Interviewer: The binder, a nanobody, covers a helical face and neighbouring loops of an HRDC domain-containing protein from Pseudomonadota.

Target: MSRRQAGHFDDPDSERLWEALRSCRRRIAEEQGVPPYVIFHDTTLMAMVEARPRSLSEMSGISGVGARKLELYGGEFIAAIAEHEIGYEDPP

Starting nanobody: QVQLQESGGGLVQAGGSLRLSCAASGRISSDYIMGWFRKAPGKEREFVAAIDLRTGSTYYADSVKGRFAFSRDNAKNTVYLQMNSLKPEDTAVYYCVAKYLPGDPRLYAEPPRYWGQGTQVTVSS

The predicted pose of the binder on its target:
Amino acid sequence: MSRRQAGHFDDPDSERLWEALRSCRRRIAEEQGVPPYVIFHDTTLMAMVEARPRSLSEMSGISGVGARKLELYGGEFIAAIAEHEIGYEDPP
Amino acid sequence: QVQLQESGGGLVQAGGSLRLSCAASGRISSDYIMGWFRKAPGKEREFVAAIDLRTGSTYYADSVKGRFAFSRDNAKNTVYLQMNSLKPEDTAVYYCVAKYLPGDPRLYAEPPRYWGQGTQVTVSS
Repeated sequence: MSRRQAGHFDDPDSERLWEALRSCRRRIAEEQGVPPYVIFHDTTLMAMVEARPRSLSEMSGISGVGARKLELYGGEFIAAIAEHEIGYEDPP
Repeated sequence: QVQLQESGGGLVQAGGSLRLSCAASGRISSDYIMGWFRKAPGKEREFVAAIDLRTGSTYYADSVKGRFAFSRDNAKNTVYLQMNSLKPEDTAVYYCVAKYLPGDPRLYAEPPRYWGQGTQVTVSS
């Protein structure tokens, strides 16, 4: 599967996770009064969708996640991923 | 195939406590995330809490943080949600969920997710 620029994924679940991470970024950026790219660039969020890190250690391996951004934001984005994984789909 | 059985719901006065249990039958391993979400009439389904069984990390919705806490009994394949300082707004059917988290998520388009039947929690004022 090709995971492409422009923030789109062919897989609907990945597309929903992408939107969730963008929402998480937007909320933090608004709270801090900065543009969203100051938190993380789109390409960094796309890499999170592909890797779905479950720990700070795994998050640190994502391109665009340096030590300072990991400390400031890593936990919140890991939490957003966990929330997506457990609570997105409706029961059958 | 995994089956989830919730228990521990009931009626409680505001400020009270309940402990929900979710027992899994079938193959549950450290490769799963387990959690709870809730559905109240007329409201959208809401994430409550999750625990990543591999890392041990716990996650909570802002609305329950500080009041709800996970624990688990690996020998019984069971997770618990301790709910303290309950409010009428916590009234809902609570569903246990388990989802397989693959080691390489790029190898799975849609890993299996399992749901319980739900347990009613009612908090009276």

What is that surface like?

Designer: It has a hydrophobic stretch, target Ile78, Ala79, Ala82 and Ile86, bordered by charges such as target Arg54, Glu85 and Glu89. All structures and binding effects here are computational predictions, not measurements. Numbering is sequential along each chain, and residues are the binder's unless marked as target. The best design so far is the reference.

Interviewer: Tyr59 in CDR2 rests on target Ile78, Ala79 and Ala82. What does Tyr59 to Ala do?

Designer: It is predicted to bind worse. Alanine reaches only target Ala79, probably leaving hydrophobic surface uncovered.

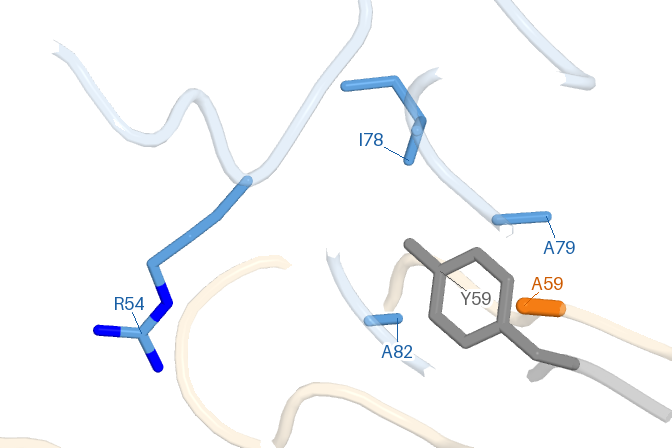
Tyr59 to Ala near target Ile78, Ala79 and Ala82, with the old side chain gray, the new orange and target residues blue. Here and below, any dashes link polar atoms that lie close in one sampled model; the description keeps to bonds found in a majority of the models.

Interviewer: And Asp52 to Tyr, where the CDR2 aspartate just grazes target Arg54?

Designer: That scores far below the reference. The tyrosine meets target Arg54 and Ala82, hydrogen bonding to the latter's backbone, while binder Arg54 and Pro105 lose some packing. These contacts hardly explain so large a drop.

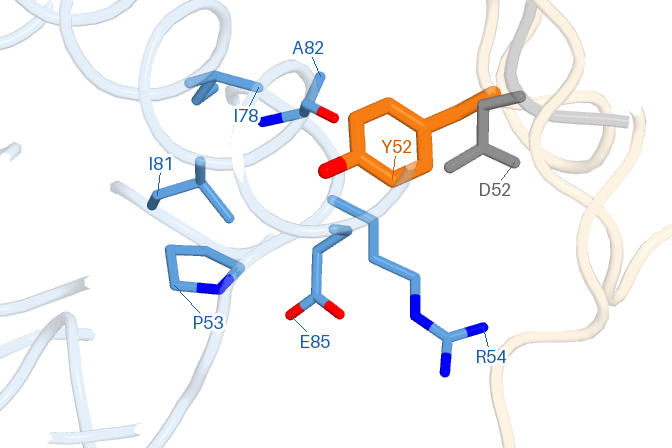
Asp52 to Tyr near target Arg54 and Ala82.

Interviewer: What about Ser57 to Phe in CDR2 with Pro111 to Arg in CDR3? Neither original residue touches the target consistently.

Designer: The pair is predicted to bind much more weakly. Phe57 contacts target Leu56 and Ile78; Arg111 pairs with target Glu85 but nears target Arg52. Repulsion may contribute, though neither substitution is isolated.

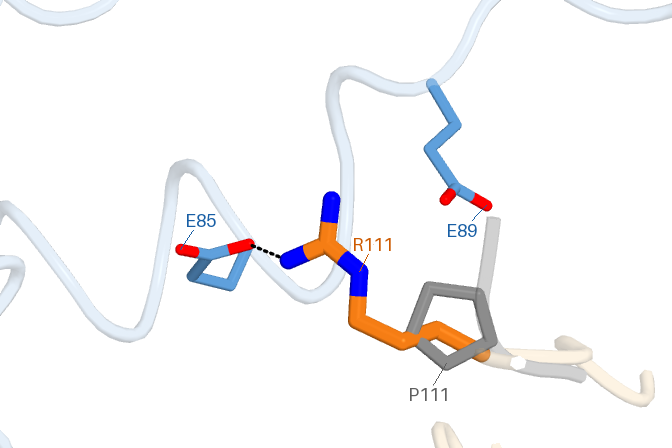
Pro111 to Arg near target Glu85 and Glu89, with the old binder overlaid on the new pose.

Interviewer: Suppose Asp52 to Tyr accompanies Ser57 to Phe, at two positions with little contact?

Designer: Again the design scores far below the reference. Tyr52 sits as before and Phe57 touches target Ile78, but the salt bridges from Arg54 to target Glu58 and Lys99 to target Glu85 disappear. Two extra rings beside Tyr59 may crowd the interface.

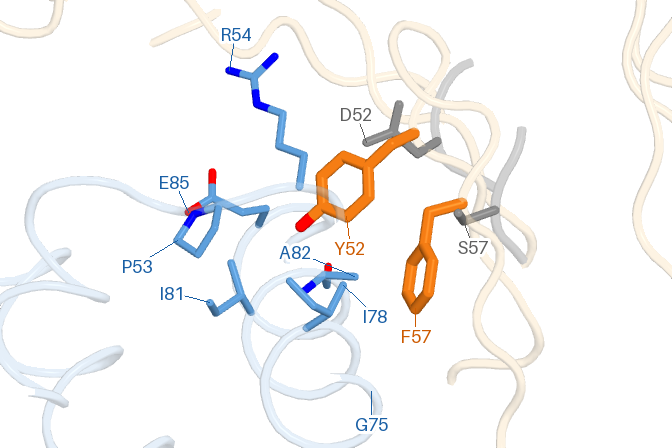
Asp52 to Tyr and Ser57 to Phe near target Arg54, Ile78 and Ala82.

Interviewer: In CDR2, Ala50 brushes target Ile86, and Arg54 bridges to target Glu58 while lying against target Arg54. How do Ala50 to Val and Arg54 to Ser fare?

Designer: Together they are predicted to be about neutral. Valine contacts target Ala82 and Ile86, and serine hydrogen bonds to target Arg54. Losing a repulsion may offset losing the bridge. The reference stays.

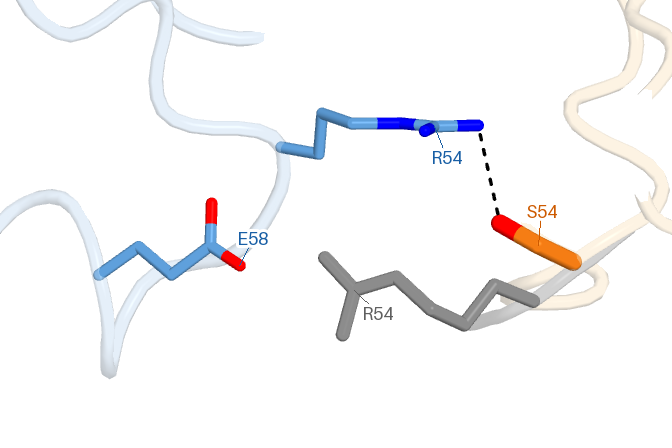
Arg54 to Ser near target Arg54 and Glu58.

Interviewer: Lys99 in CDR3 bridges to target Glu85, near target Arg52. What of Lys99 to Arg, with Arg54 to Lys at the other bridge?

Designer: This is predicted to bind far worse. Arg99 keeps its bridge, but Lys54 loses target Glu58 while still facing target Arg54. Uncompensated repulsion could be part of the cost.

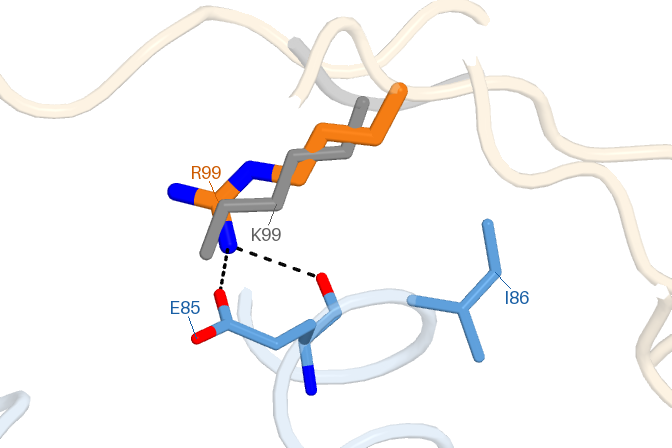
Lys99 to Arg near target Glu85 and Ile86.

Interviewer: Met34 in CDR1 skims target Ile86. What if Met34 to Val joins Arg54 to Tyr, replacing that bridging arginine?

Designer: The combination is predicted to be strongly deleterious. No reliable binding arrangement emerges, so the cause is unclear.

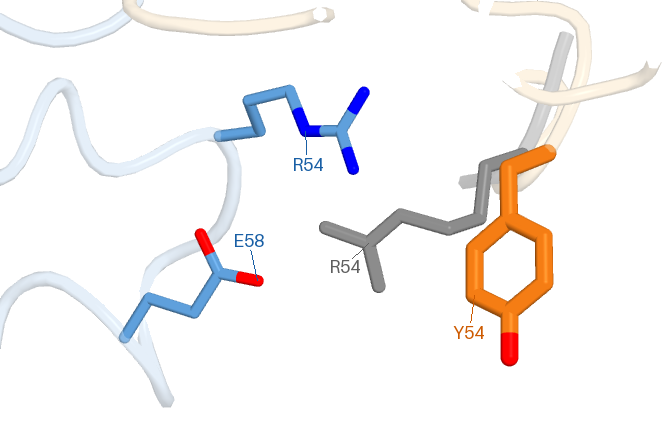
Arg54 to Tyr near target Arg54 and Glu58, overlaid on the reference pose.

Interviewer: And Ala50 to Leu alone, at the edge of target Ile86?

Designer: It scores below the reference. Leucine reaches target Ala82 and Ile86, but Ile33 leaves target Ala82 and Lys99 loses its bridge. Valine also shifted Ile33, so the bigger leucine may exceed the available room.

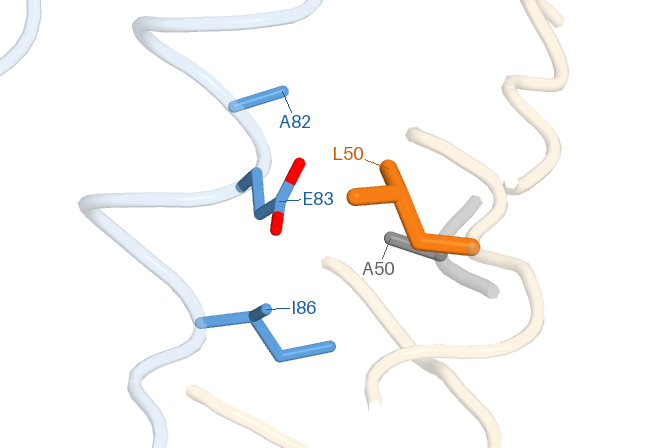
Ala50 to Leu near target Ala82, Glu83 and Ile86.

Interviewer: What about Tyr59 to Gly with Lys99 to Ala, replacing the ring on the hydrophobic stretch and the bridge to target Glu85?

Designer: That design is predicted to bind much worse, and its placement is uncertain. Removing both contacts plausibly leaves too little grip.

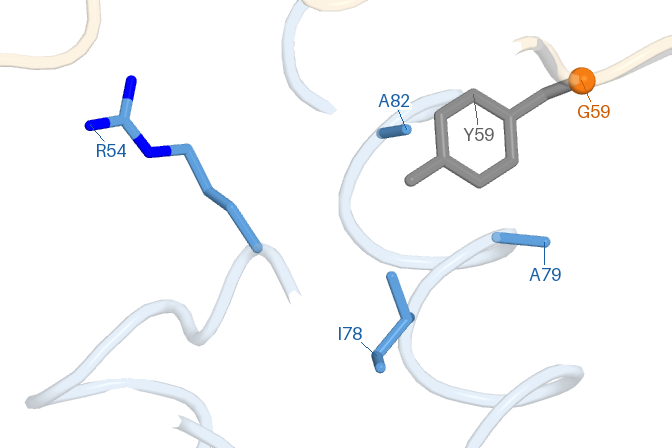
Tyr59 to Gly near target Ile78, Ala79 and Ala82, overlaid on the reference pose.

Interviewer: Take Ser57 to Phe with Tyr59 to Ala. The serine has no lasting contact, while the tyrosine covers that stretch.

Designer: This is predicted to bind better and becomes the reference. Phe57 lies on target Gly75, Ile78 and Ala79, while Ala59 retains target Ala79. Since Ala59 alone was unfavourable, the phenylalanine supplies the gain, probably using space the tyrosine vacates.

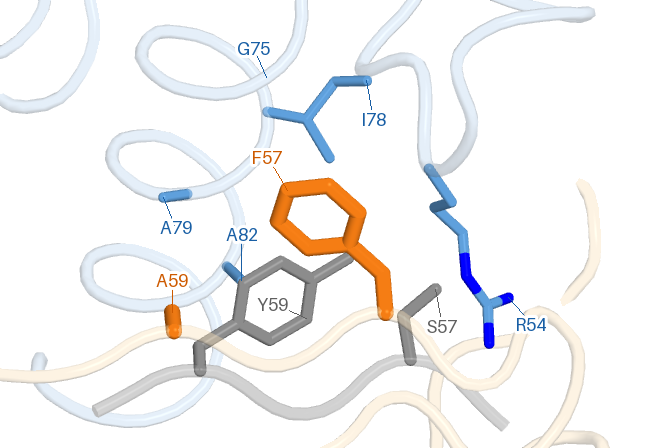
Ser57 to Phe and Tyr59 to Ala near target Gly75, Ile78 and Ala79.

Interviewer: Asp52 now bridges to target Arg54, and Ile33 in CDR1 sits on target Ala82 and Ile86. What follows Ile33 to Val with Asp52 to Asn?

Designer: The design scores far below the reference, with no dependable pose. Either the shorter hydrophobic side chain or the lost charge could be responsible.

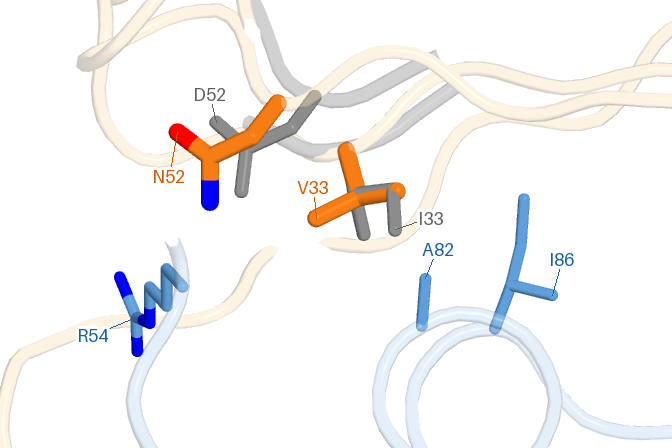
Ile33 to Val and Asp52 to Asn near target Arg54, Ala82 and Ile86.

Interviewer: And Gly35 to Asn, where the CDR1 glycine lightly meets target Ile86?

Designer: It is predicted to be highly deleterious. The pose is unresolved, but a polar side chain probably intrudes on the space target Ile86 occupies.

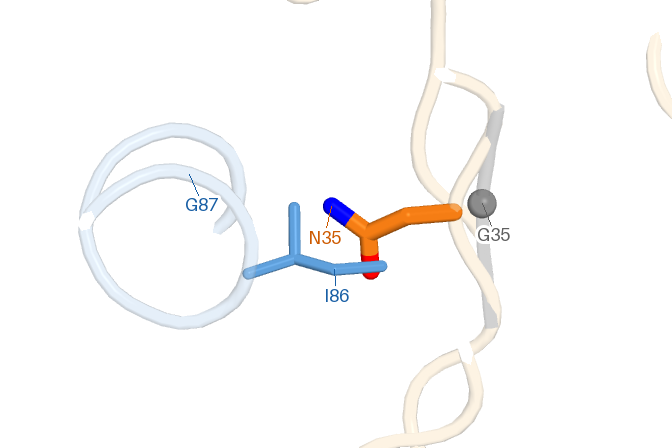
Gly35 to Asn near target Ile86 and Gly87, overlaid on the reference pose.

Interviewer: How about Pro105 to Tyr and Arg106 to Gln, CDR3 positions without persistent contacts in the reference?

Designer: They are predicted to be roughly neutral and are not kept. Neither new residue engages the target steadily, which may be why, although framework Arg45 gains a bridge to target Asp90.

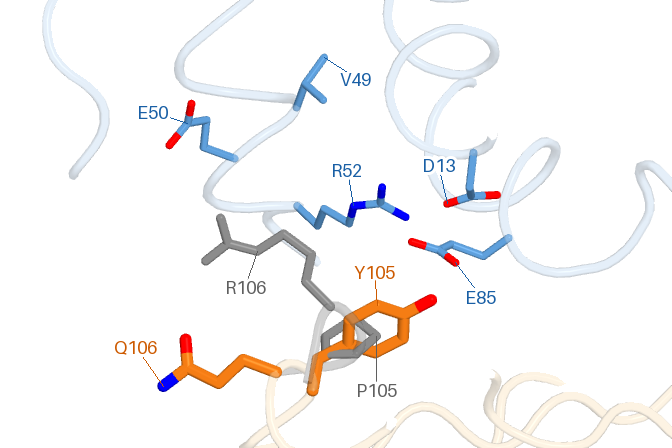
Pro105 to Tyr and Arg106 to Gln, with target Asp13, Glu50 and Arg52.

Interviewer: What does Asp52 to Tyr do on this reference, where the aspartate pairs with target Arg54?

Designer: Here it is predicted to bind more tightly, and it is carried forward. The ring contacts target Arg54 and Ala82 and bonds to the latter's backbone, much as before. What differs is its background of Phe57 and Ala59, suggesting that Tyr52 fits once the bulk at 59 is gone.

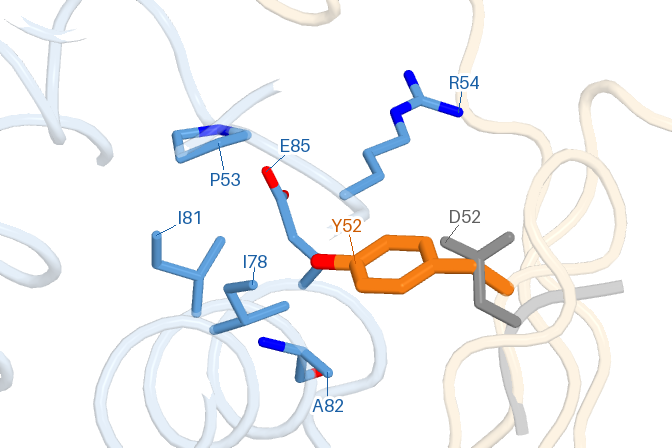
Asp52 to Tyr near target Arg54, Ala82 and Glu85.

Interviewer: Ala59 touches target Ala79, and Arg106 has no regular partner. What about Ala59 to Leu with Arg106 to Gly?

Designer: The pair scores far below the reference, and no trustworthy pose results. Leucine may crowd the new rings, or glycine may loosen CDR3.

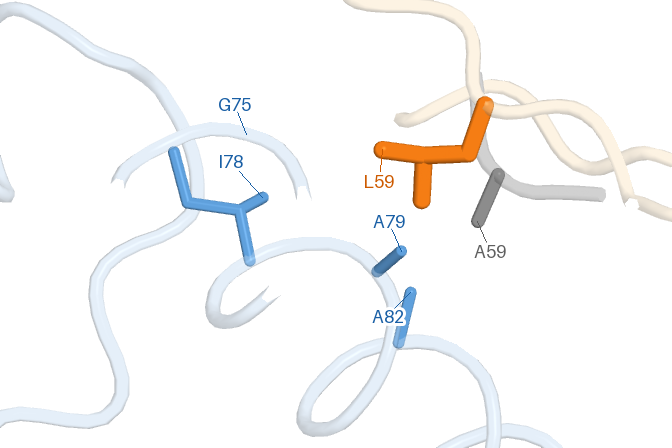
Ala59 to Leu near target Ile78, Ala79 and Ala82.

Interviewer: Consider Gly35 to Asp, beside target Ile86, with Arg113 to Ala, where the CDR3 arginine bridges to target Glu89.

Designer: This is predicted to bind far more weakly, with the geometry in doubt. A charge beside an isoleucine and a deleted bridge could each be costly.

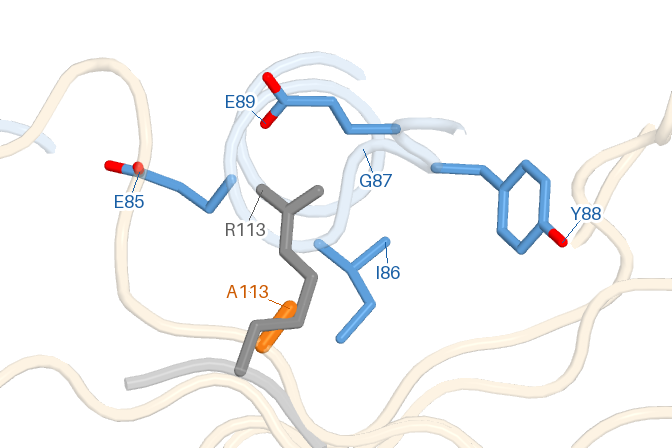
Arg113 to Ala near target Glu85 and Glu89, overlaid on the reference pose.

Interviewer: Phe57 covers target Gly75, Ile78 and Ala79. What if Phe57 to His comes with Arg113 to Phe, at that same bridge?

Designer: The design is predicted to bind worse. Histidine contacts target Ser55 and Ile78 instead, and Phe113 only grazes target Ile86 and Glu89. Poorer hydrophobic cover and the missing bridge may both count.

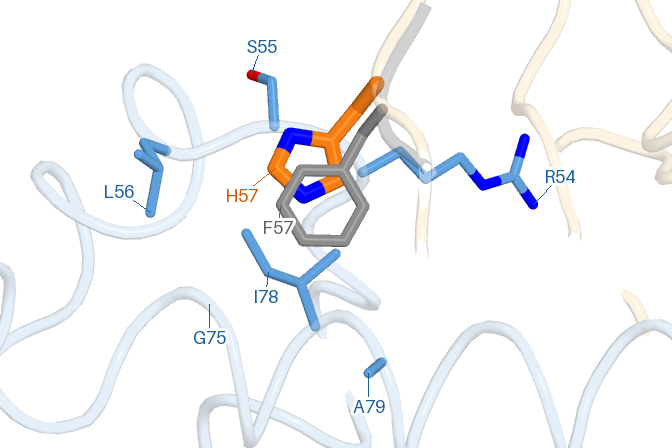
Phe57 to His near target Ser55, Gly75, Ile78 and Ala79.

Interviewer: And Pro111 to Arg with Pro112 to Lys, two CDR3 prolines lacking stable contacts?

Designer: That scores above the reference and replaces it. Arg111, though still near target Arg52, now bridges to target Asp13 and Asp90. Lys112 finds no steady partner, but Lys99 and Arg113 gain hydrogen bonds to the target backbone. Charge matching likely helps, and removing the prolines may let the loop adjust; the substitutions cannot be credited separately.

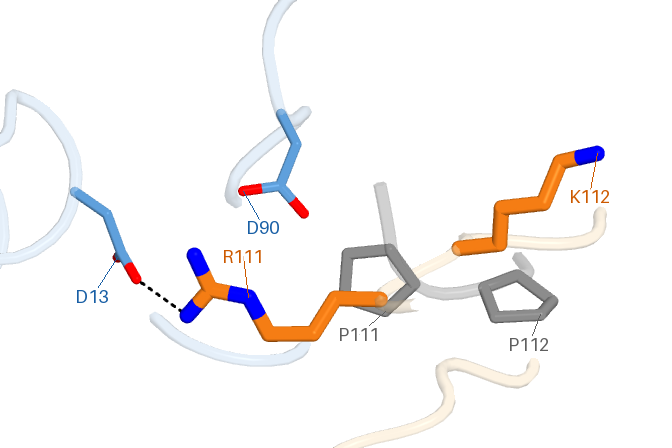
Pro111 to Arg and Pro112 to Lys near target Asp13 and Asp90.

Interviewer: Which design is best overall?

Designer: That one, carrying Tyr52, Phe57, Ala59, Arg111 and Lys112. Its interface is modelled with confidence, and it is predicted to bind far better than the start.

Final nanobody: QVQLQESGGGLVQAGGSLRLSCAASGRISSDYIMGWFRKAPGKEREFVAAIYLRTGFTAYADSVKGRFAFSRDNAKNTVYLQMNSLKPEDTAVYYCVAKYLPGDPRLYAERKRYWGQGTQVTVSS

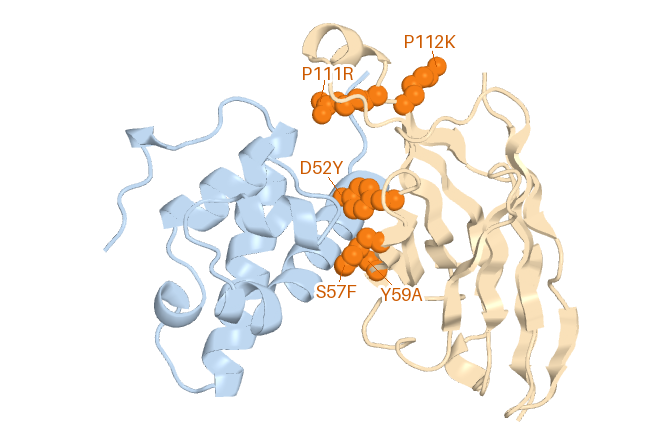
The final complex, with the target pale blue, the binder pale orange and side chains that differ from the start as orange spheres.

Interviewer: So what does this target want?

Designer: The predictions favor a snug hydrophobic pocket around target Ile86, formed by Ile33, Phe37, Phe47, Ala50 and Val97, with glycine kept at 35. Along the helix they favor phenylalanine at 57 and tyrosine at 52, together with a small residue at 59. At the acidic rim they favor positive side chains: Lys99 and Arg111 toward target Asp90, Arg111 also toward target Asp13, and Arg113 toward target Glu89. They disfavor polar side chains at 35, leucine at 50, and adding the new rings while 59 remains bulky.